# Designing a nanobody against a Streptomyces tail assembly chaperone

Target, the Streptomyces tail assembly chaperone: MPVPAETNTTPVPPAAAVAADAHWARKLARLRARQLPEYTLVICDDQEAKRRLDEAVLELTRCRMADAENSRKHSEETQRAEEEVEDAQADFDAVSVELTFRALPRPILDGLIKRFPPTEAQAEDGDAWNPETFPAALIAAAHIERDDYGNTVEGMSEQDAQQLLDSWPVAESNALFAAAWQAQQIVRTSTVELGKG

Starting nanobody, numbered sequentially along the chain: EVQLVESGGGLVQPGGSLRLSCAASGSTFSFRLMAWYRQAPGKGRELVAGILSSGATVYADSVKGRFTISRDNAKNTLYLQMNSLRPEDTAVYYCAFGRGGQFREESLAYWGQGTLVTVSS

In silico complex, binder last:
Amino acid sequence: MPVPAETNTTPVPPAAAVAADAHWARKLARLRARQLPEYTLVICDDQEAKRRLDEAVLELTRCRMADAENSRKHSEETQRAEEEVEDAQADFDAVSVELTFRALPRPILDGLIKRFPPTEAQAEDGDAWNPETFPAALIAAAHIERDDYGNTVEGMSEQDAQQLLDSWPVAESNALFAAAWQAQQIVRTSTVELGKG
Amino acid sequence: EVQLVESGGGLVQPGGSLRLSCAASGSTFSFRLMAWYRQAPGKGRELVAGILSSGATVYADSVKGRFTISRDNAKNTLYLQMNSLRPEDTAVYYCAFGRGGQFREESLAYWGQGTLVTVSS
């Protein structure tokens, strides 16, 4: 028998193969434990707080460029500019409202879209979902809130989301939906640039 | 996914002008930060100019008065008008966009692949 193929078809795994299986199990556990990505919409109506923060960021940028041009590592001017950015940021945060949206697992998002199909007229216009009902559902499903201690608490209801969409100007209602949708589009892989250097 | 594409680079004589453009595709994001960086051969990448969504700008001292940064928020497009070009302006120019934060590479999450500007006789 020059080819005992039967003796080669079902080998008993060696100890190294068993260790390789345990290695994959640990890597798989890490992959399964990844938290879903989040996207935050910041709403601020205080134009002075926005202007102060903008001016602080630009001044810090100017200071850092001047340090680099003069071979300084960290001038006193840069340190003061950093302190002003911190102060302006704190004031901005105090007057801002943040809405955080989390990605949904693929089957949950797919199921949500299937619950809100376009009407015939909407489908003829090219809509992939019902644009009158799906936005509030996605916003509510993706919205998460955290209390002052970092605990996840209940976010807005579908009714709350619809009330915001109906009461805000169209551009801001579109931005609210876009934020919830953008959370579903985040990709956290980067292999192209590192592999080419 | 967001992709930034630069255009407008090339070879120009000293004293000449070029206009760079950078457009974002694949997203309806509002970008608070837009910037041009450059990297000359053998050197680190440096900020040339930045512009906030408000229109407020900052420039490196080496380019003040010669370069003008501008943006079109509706089109997510960034421009750099480069006048009175000098041989030391020779570099690969990169556009970079960010959602918020500061003009630092940590905040500028989106980068173009670069466009070469060569200033020589």

All structures and binding changes here are computed predictions, not laboratory measurements.

## Variant 1

Q: The binder's Gly101, in CDR3, grazes target Val57. What does swapping glycine 101 to valine do to binding?

A: It enhances predicted binding, and this variant becomes the baseline. Val101 makes light contact with target Leu53, Val57 and Gln89. A small nonpolar side chain probably begins to cover this largely hydrophobic patch, and replacing glycine may also steady the loop.

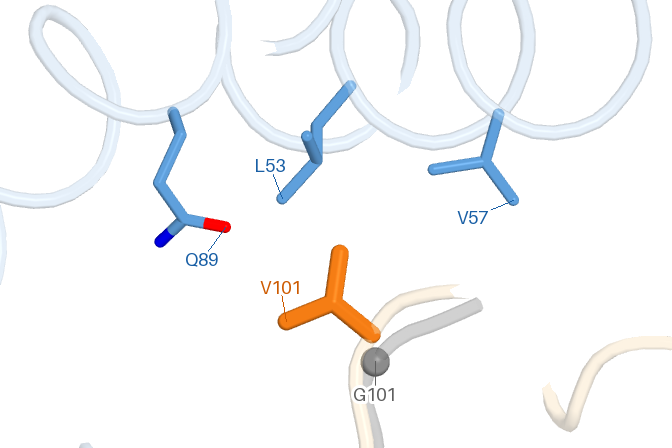
Glycine 101 to valine beside target Leu53, Val57 and Gln89, with the old residue in gray, the new one in orange and the target's residues in blue. Each close-up shows one of several predicted models, with close polar atoms joined by dashes; the text goes by what most predictions agree on, which may be fewer bonds.

## Variant 2

Q: The binder's Val101 now brushes target Leu53, Val57 and Gln89. What is the verdict on valine 101 to phenylalanine?

A: Highly detrimental to predicted binding, so the baseline stays. The binder can no longer be placed reliably on the target. The ring may be hard to accommodate with the rest of the binder as it stands, but there are no dependable contacts to show why.

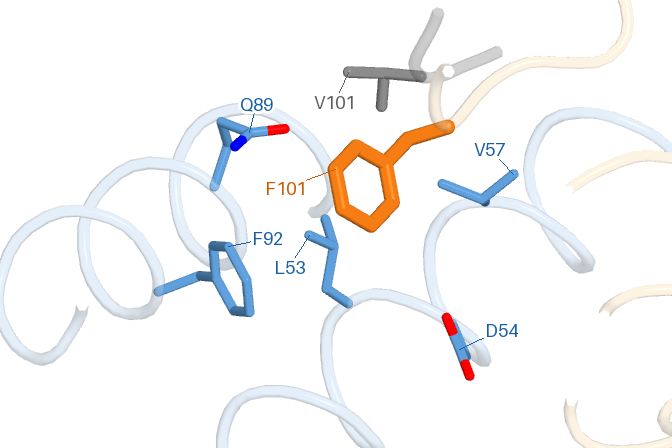
Valine 101 to phenylalanine, with target Leu53, Asp54, Val57, Gln89 and Phe92.

## Variant 3

Q: In CDR2, the binder's Ser54 hydrogen bonds to target Asp54. Could serine 54 to asparagine boost affinity?

A: No, predicted binding falls sharply, and serine stays. The variant has no well-defined binding position. Asparagine can also donate a hydrogen bond, but its longer amide may not match a geometry that suits serine's short hydroxyl.

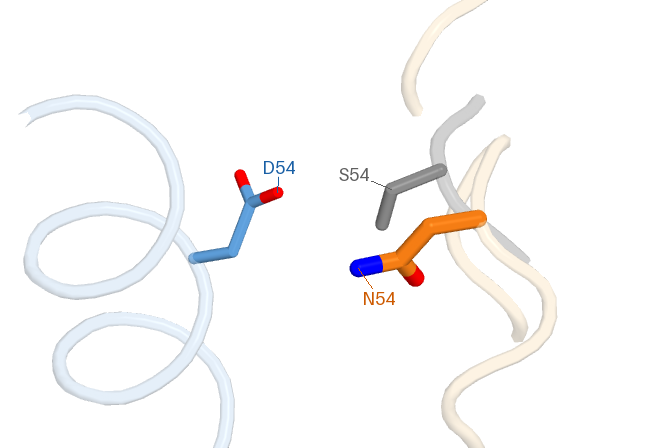
Binder serine 54 to asparagine beside target Asp54.

## Variant 4

Q: The binder's Phe29, in CDR1, rests against target Tyr39, Gln182 and Ile186. In CDR2, its Leu52 lies against target Asp54 and Leu58, and its Ser54 bonds to that same aspartate. Does combining phenylalanine 29 to valine, leucine 52 to tyrosine and serine 54 to glycine improve binding?

A: No, it makes predicted binding far worse, and none of the swaps is kept. The arrangement of the complex becomes uncertain. Valine offers less packing surface, tyrosine may crowd the target helix, and glycine removes a bonding hydroxyl. Any of these could be responsible.

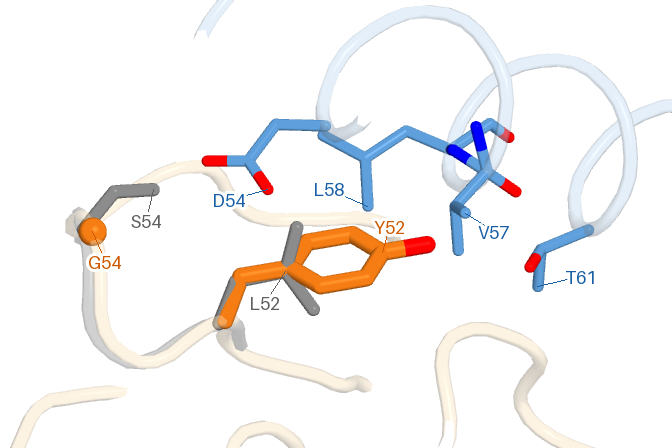
Leucine 52 to tyrosine and serine 54 to glycine, overlaid on the baseline pose, with target Asp54, Val57, Leu58 and Thr61.

## Variant 5

Q: The binder's Val58, in CDR2, sits against target Leu58, Thr61 and Arg62. Say what valine 58 to proline does to the interaction.

A: It greatly loosens the modelled interaction, so the baseline is unchanged. No convincing bound arrangement emerges. Proline restricts the backbone and lacks an amide hydrogen, so it plausibly distorts the stretch of CDR2 facing the target helix.

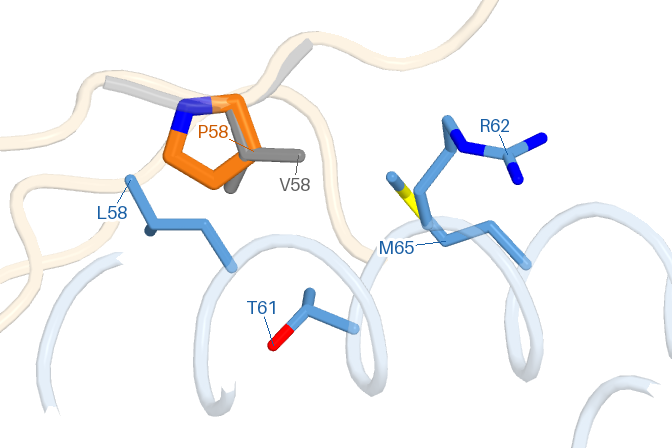
Valine 58 to proline, overlaid on the baseline pose, with target Leu58, Thr61, Arg62 and Met65.

## Variant 6

Q: In the binder's CDR1, Thr28 skims target Gln182, Phe29 contacts target Tyr39, Gln182 and Ile186, and Arg32 forms a salt bridge with target Asp54. Weaker or stronger: the binder with threonine 28 to tyrosine, phenylalanine 29 to tyrosine and arginine 32 to histidine?

A: Weaker, by prediction, and the swaps are dropped. Tyr28 finds no consistent partner, while Tyr29 keeps target Tyr39 and Gln182 but loses Ile186. His32 hydrogen bonds to target Asp54. Trading a salt bridge for a bond from mostly neutral histidine is a plausible cost, though this variant does not isolate it.

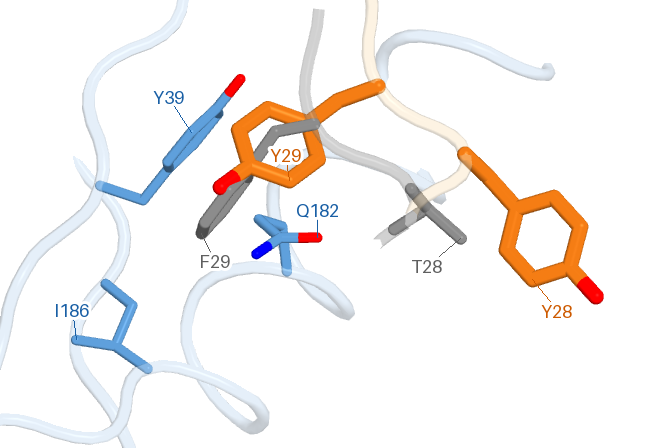
Phenylalanine 29 to tyrosine and threonine 28 to tyrosine, with target Tyr39, Gln182 and Ile186.

## Variant 7

Q: The binder's Leu52 meets target Asp54 and Leu58, its Val101 lightly touches target Leu53, Val57 and Gln89, and its Phe103, in CDR3, leans on target Thr61. Explain what leucine 52 to isoleucine, valine 101 to isoleucine and phenylalanine 103 to valine together do to binding.

A: They severely impair predicted binding, and the baseline stands. The binder's placement is unresolved. All three side chains remain hydrophobic, which suggests that shape matters at one or more of these positions.

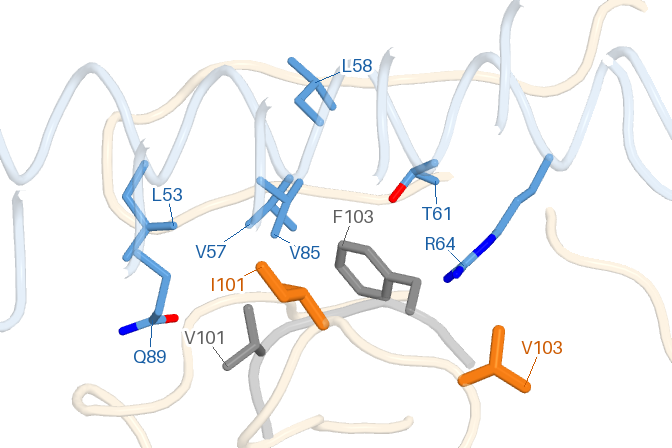
Valine 101 to isoleucine and phenylalanine 103 to valine, with target residues including Leu53, Val57, Thr61 and Gln89.

## Variant 8

Q: The binder's Leu52 fits against target Asp54 and Leu58. What is the verdict on leucine 52 to isoleucine alone?

A: Strongly detrimental in the prediction, so leucine stays. Again there is no trustworthy complex. Isoleucine is the same size but branches nearer the backbone, which may spoil a close fit. This swap could account for the loss in variant 7, although that does not clear the other two.

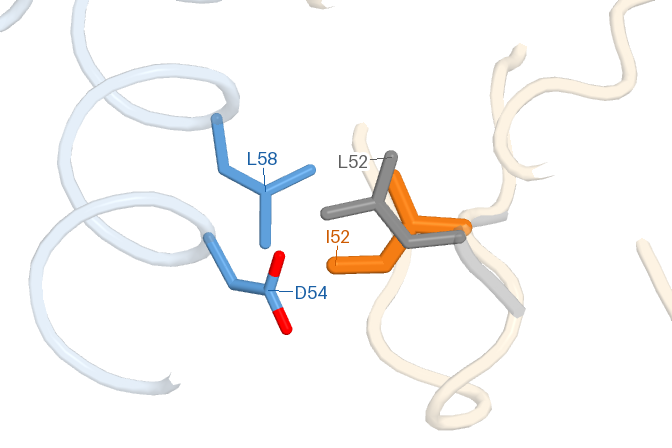
Leucine 52 to isoleucine, with target Asp54 and Leu58.

## Variant 9

Q: The binder's Thr28 just reaches target Gln182, its Leu52 contacts target Asp54 and Leu58, and its Val101 grazes target Leu53, Val57 and Gln89. Could threonine 28 to arginine, leucine 52 to arginine and valine 101 to lysine boost affinity?

A: No, binding is expected to drop steeply, and all three are discarded. No clear docking position remains. Although target Asp54 is negative, two of the new positive charges would lie by nonpolar surface, where shedding water is probably costly. The individual effects cannot be separated.

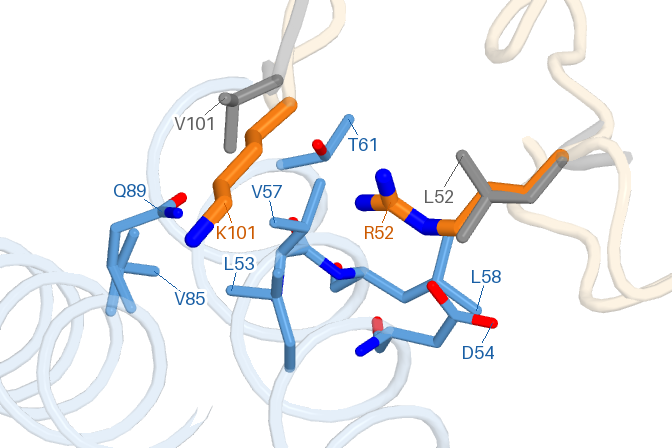
Valine 101 to lysine and leucine 52 to arginine, overlaid on the baseline pose, with target residues including Leu53, Asp54, Val57 and Leu58.

## Variant 10

Q: The binder's Phe29 lies against target Tyr39, Gln182 and Ile186, its Arg32 pairs with target Asp54, and its Tyr59, in CDR2, brushes target Met65. Does combining phenylalanine 29 to tyrosine, arginine 32 to threonine and tyrosine 59 to phenylalanine improve binding?

A: No, computed binding is much worse, and the baseline holds. The modelled complex is too uncertain to interpret. Two swaps only add or remove a hydroxyl, so the missing salt bridge is the natural suspect, though unproven here.

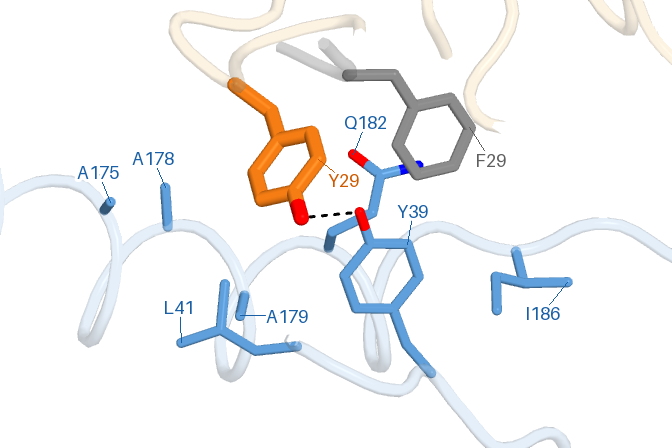
Phenylalanine 29 to tyrosine, with target residues including Tyr39, Ala178, Gln182 and Ile186.

## Variant 11

Q: The binder's Arg32 makes the salt bridge to target Asp54. Say what arginine 32 to threonine does to the interaction by itself.

A: It drastically loosens the predicted interaction, so arginine is retained. This swap alone leaves the binder without a reliable placement. Threonine is short and uncharged, and presumably cannot replace arginine's attraction to the aspartate.

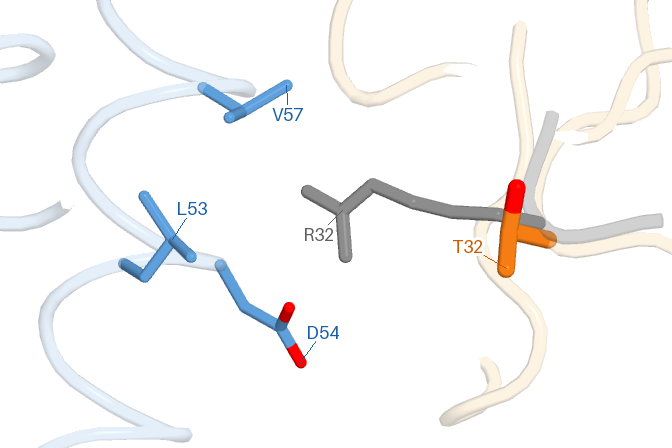
Arginine 32 to threonine, with target Leu53, Asp54 and Val57.

## Variant 12

Q: The binder's Arg32 pairs with target Asp54, its Ala56, in CDR2, skims target Leu58, and its Phe103 rests on target Thr61. Weaker or stronger: the binder with arginine 32 to glycine, alanine 56 to valine and phenylalanine 103 to asparagine?

A: Far weaker in the prediction, and nothing carries forward. Where the binder sits is unclear. Losing Arg32 may be enough, given variant 11, but removing the ring at position 103 or enlarging position 56 could contribute.

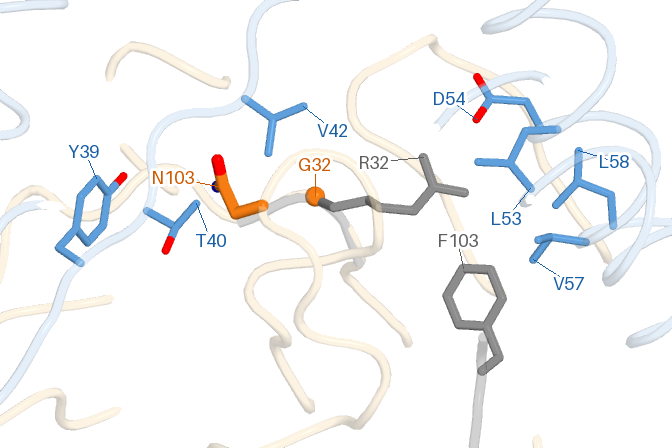
Phenylalanine 103 to asparagine and arginine 32 to glycine, overlaid on the baseline pose, with target residues including Tyr39, Asp54, Val57 and Leu58.

## Variant 13

Q: The binder's Arg32 offers a positive charge to target Asp54. Explain what arginine 32 to lysine does to binding.

A: It greatly impairs predicted binding, and the baseline remains variant 1. Lys32 makes no lasting contact with the target. Charge alone therefore seems insufficient: the salt bridge probably needs arginine's longer reach and its flat guanidinium group, which can grip both oxygens of a carboxylate.

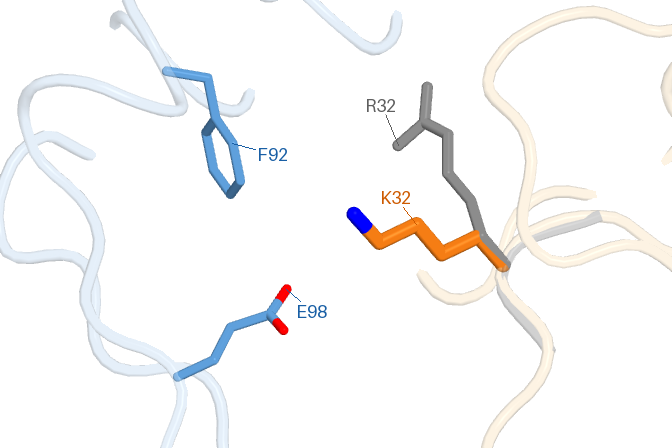
Arginine 32 to lysine, with the baseline binder overlaid on the variant's pose, and target Phe92 and Glu98.

## Variant 14

Q: The binder's Ala56 lightly touches target Leu58, and its Val101 brushes target Leu53, Val57 and Gln89. Its Arg104, in CDR3, presses against the similarly charged target Arg64. What is the verdict on alanine 56 to glycine, valine 101 to phenylalanine and arginine 104 to leucine?

A: Beneficial to predicted binding, and all three enter the baseline. Phe101 nestles against target Leu53, Gln89 and Phe92, a mostly nonpolar site suited to a ring. Gly56 still grazes target Leu58, and Leu104 only skims target Arg64, with the charge repulsion gone.

Phe101 alone was strongly disfavored in variant 2, so its effect depends on one or both companion swaps. Relieving the repulsion may let CDR3 seat the ring, but a role for Gly56 cannot be excluded.

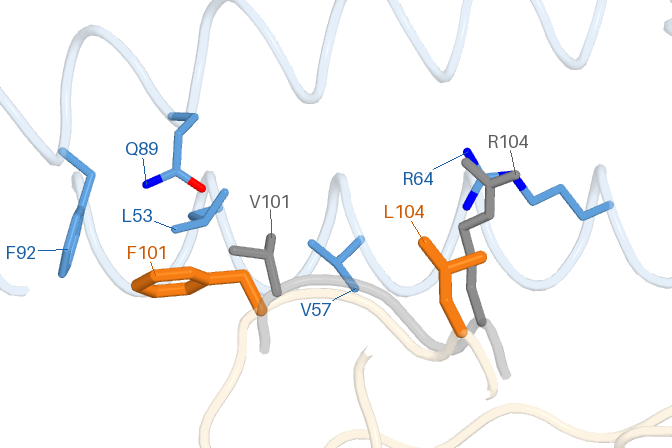
Valine 101 to phenylalanine and arginine 104 to leucine, with target Leu53, Val57, Arg64, Gln89 and Phe92.

## Variant 15

Q: The binder's Phe29 now contacts target Tyr39 and Gln182, and its Val58 meets target Leu58, Thr61 and Arg62. Its Arg99, in CDR3, lies along target Tyr39, hydrogen bonding to it and to the backbone of target Thr40. Could phenylalanine 29 to methionine, valine 58 to threonine and arginine 99 to tyrosine boost affinity?

A: Yes, they are predicted to boost binding, and this becomes the baseline. Met29 keeps the old partners and adds target Ala178 and Ala179. Thr58 retains target Leu58 and Thr61 while exchanging Arg62 for Met65. Tyr99 rests on target Tyr39 without arginine's hydrogen bonds.

The binder's unchanged Thr28 now sits against target Ala178 and hydrogen bonds to its backbone, while its own backbone bonds to target Gln182. Flexible methionine may let CDR1 settle closer to this helix, though no single swap can claim the gain.

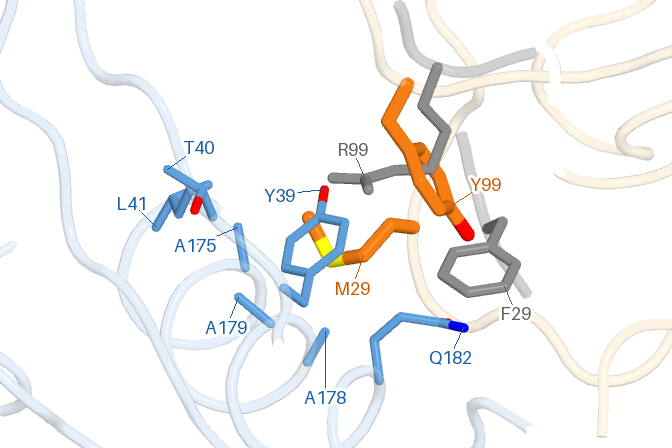
Phenylalanine 29 to methionine and arginine 99 to tyrosine, with target residues including Tyr39, Thr40, Ala178, Ala179 and Gln182.

## Variant 16

Q: The binder's Leu104 makes glancing contact with target Arg64. Does leucine 104 to phenylalanine improve binding?

A: No, it makes predicted binding far worse, so leucine stays. Phe104 does lie against target Arg64, but in CDR1 the binder's Ser27 loses its hydrogen bond to target Gln182, and its Thr28 loses its packing with target Ala178. The ring may shift the whole binder, gaining a local contact at the expense of distant ones.

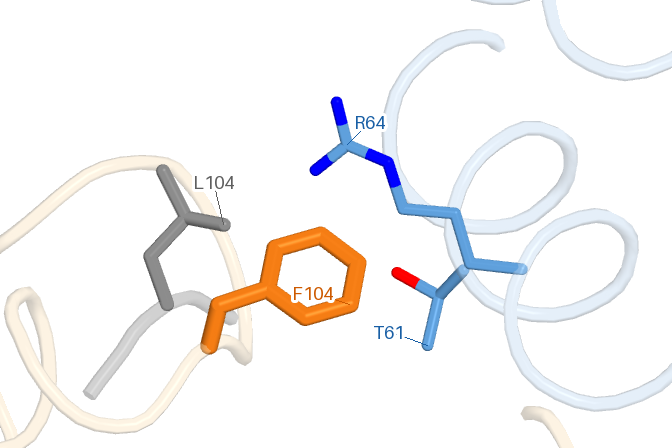
Leucine 104 to phenylalanine, with target Thr61 and Arg64.

## What this target wants

Variant 15 is the best design, with a confidently modelled interface and far better predicted binding than the start. It carries Met29, Gly56, Thr58, Tyr99, Phe101 and Leu104.

Final sequence: EVQLVESGGGLVQPGGSLRLSCAASGSTMSFRLMAWYRQAPGKGRELVAGILSSGGTTYADSVKGRFTISRDNAKNTLYLQMNSLRPEDTAVYYCAFGYGFQFLEESLAYWGQGTLVTVSS

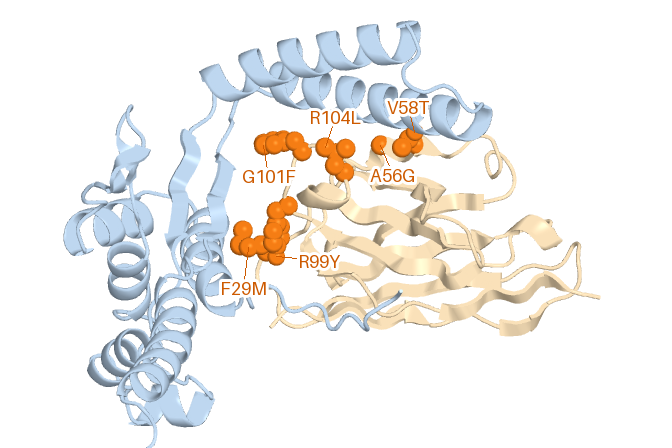
The final complex, with the target in pale blue, the binder in pale orange and the side chains that differ from the start as orange spheres.

The predictions favor a precise grip around target Asp54: binder Arg32 for the salt bridge, Ser54 for a hydrogen bond and Leu52 for close packing. Further along that helix, the binder's Thr58, Phe103 and framework Leu47 together cover target Val57, Leu58, Thr61 and Met65, while its Gln102 bonds to target Arg64.

Around this core, they favor two sets of swaps, each supported only as a group. One puts an aromatic ring at binder position 101 against target Leu53 and Phe92, alongside uncharged Leu104 and tiny Gly56. The other combines flexible, nonpolar Met29 with small Thr58 and aromatic Tyr99, keeping target Tyr39 covered as CDR1 engages target Ala178 and Gln182.

They disfavor even the conservative replacements tried at binder positions 32, 52 and 54, as well as proline at 58, phenylalanine at 104, and phenylalanine at 101 without its companion swaps.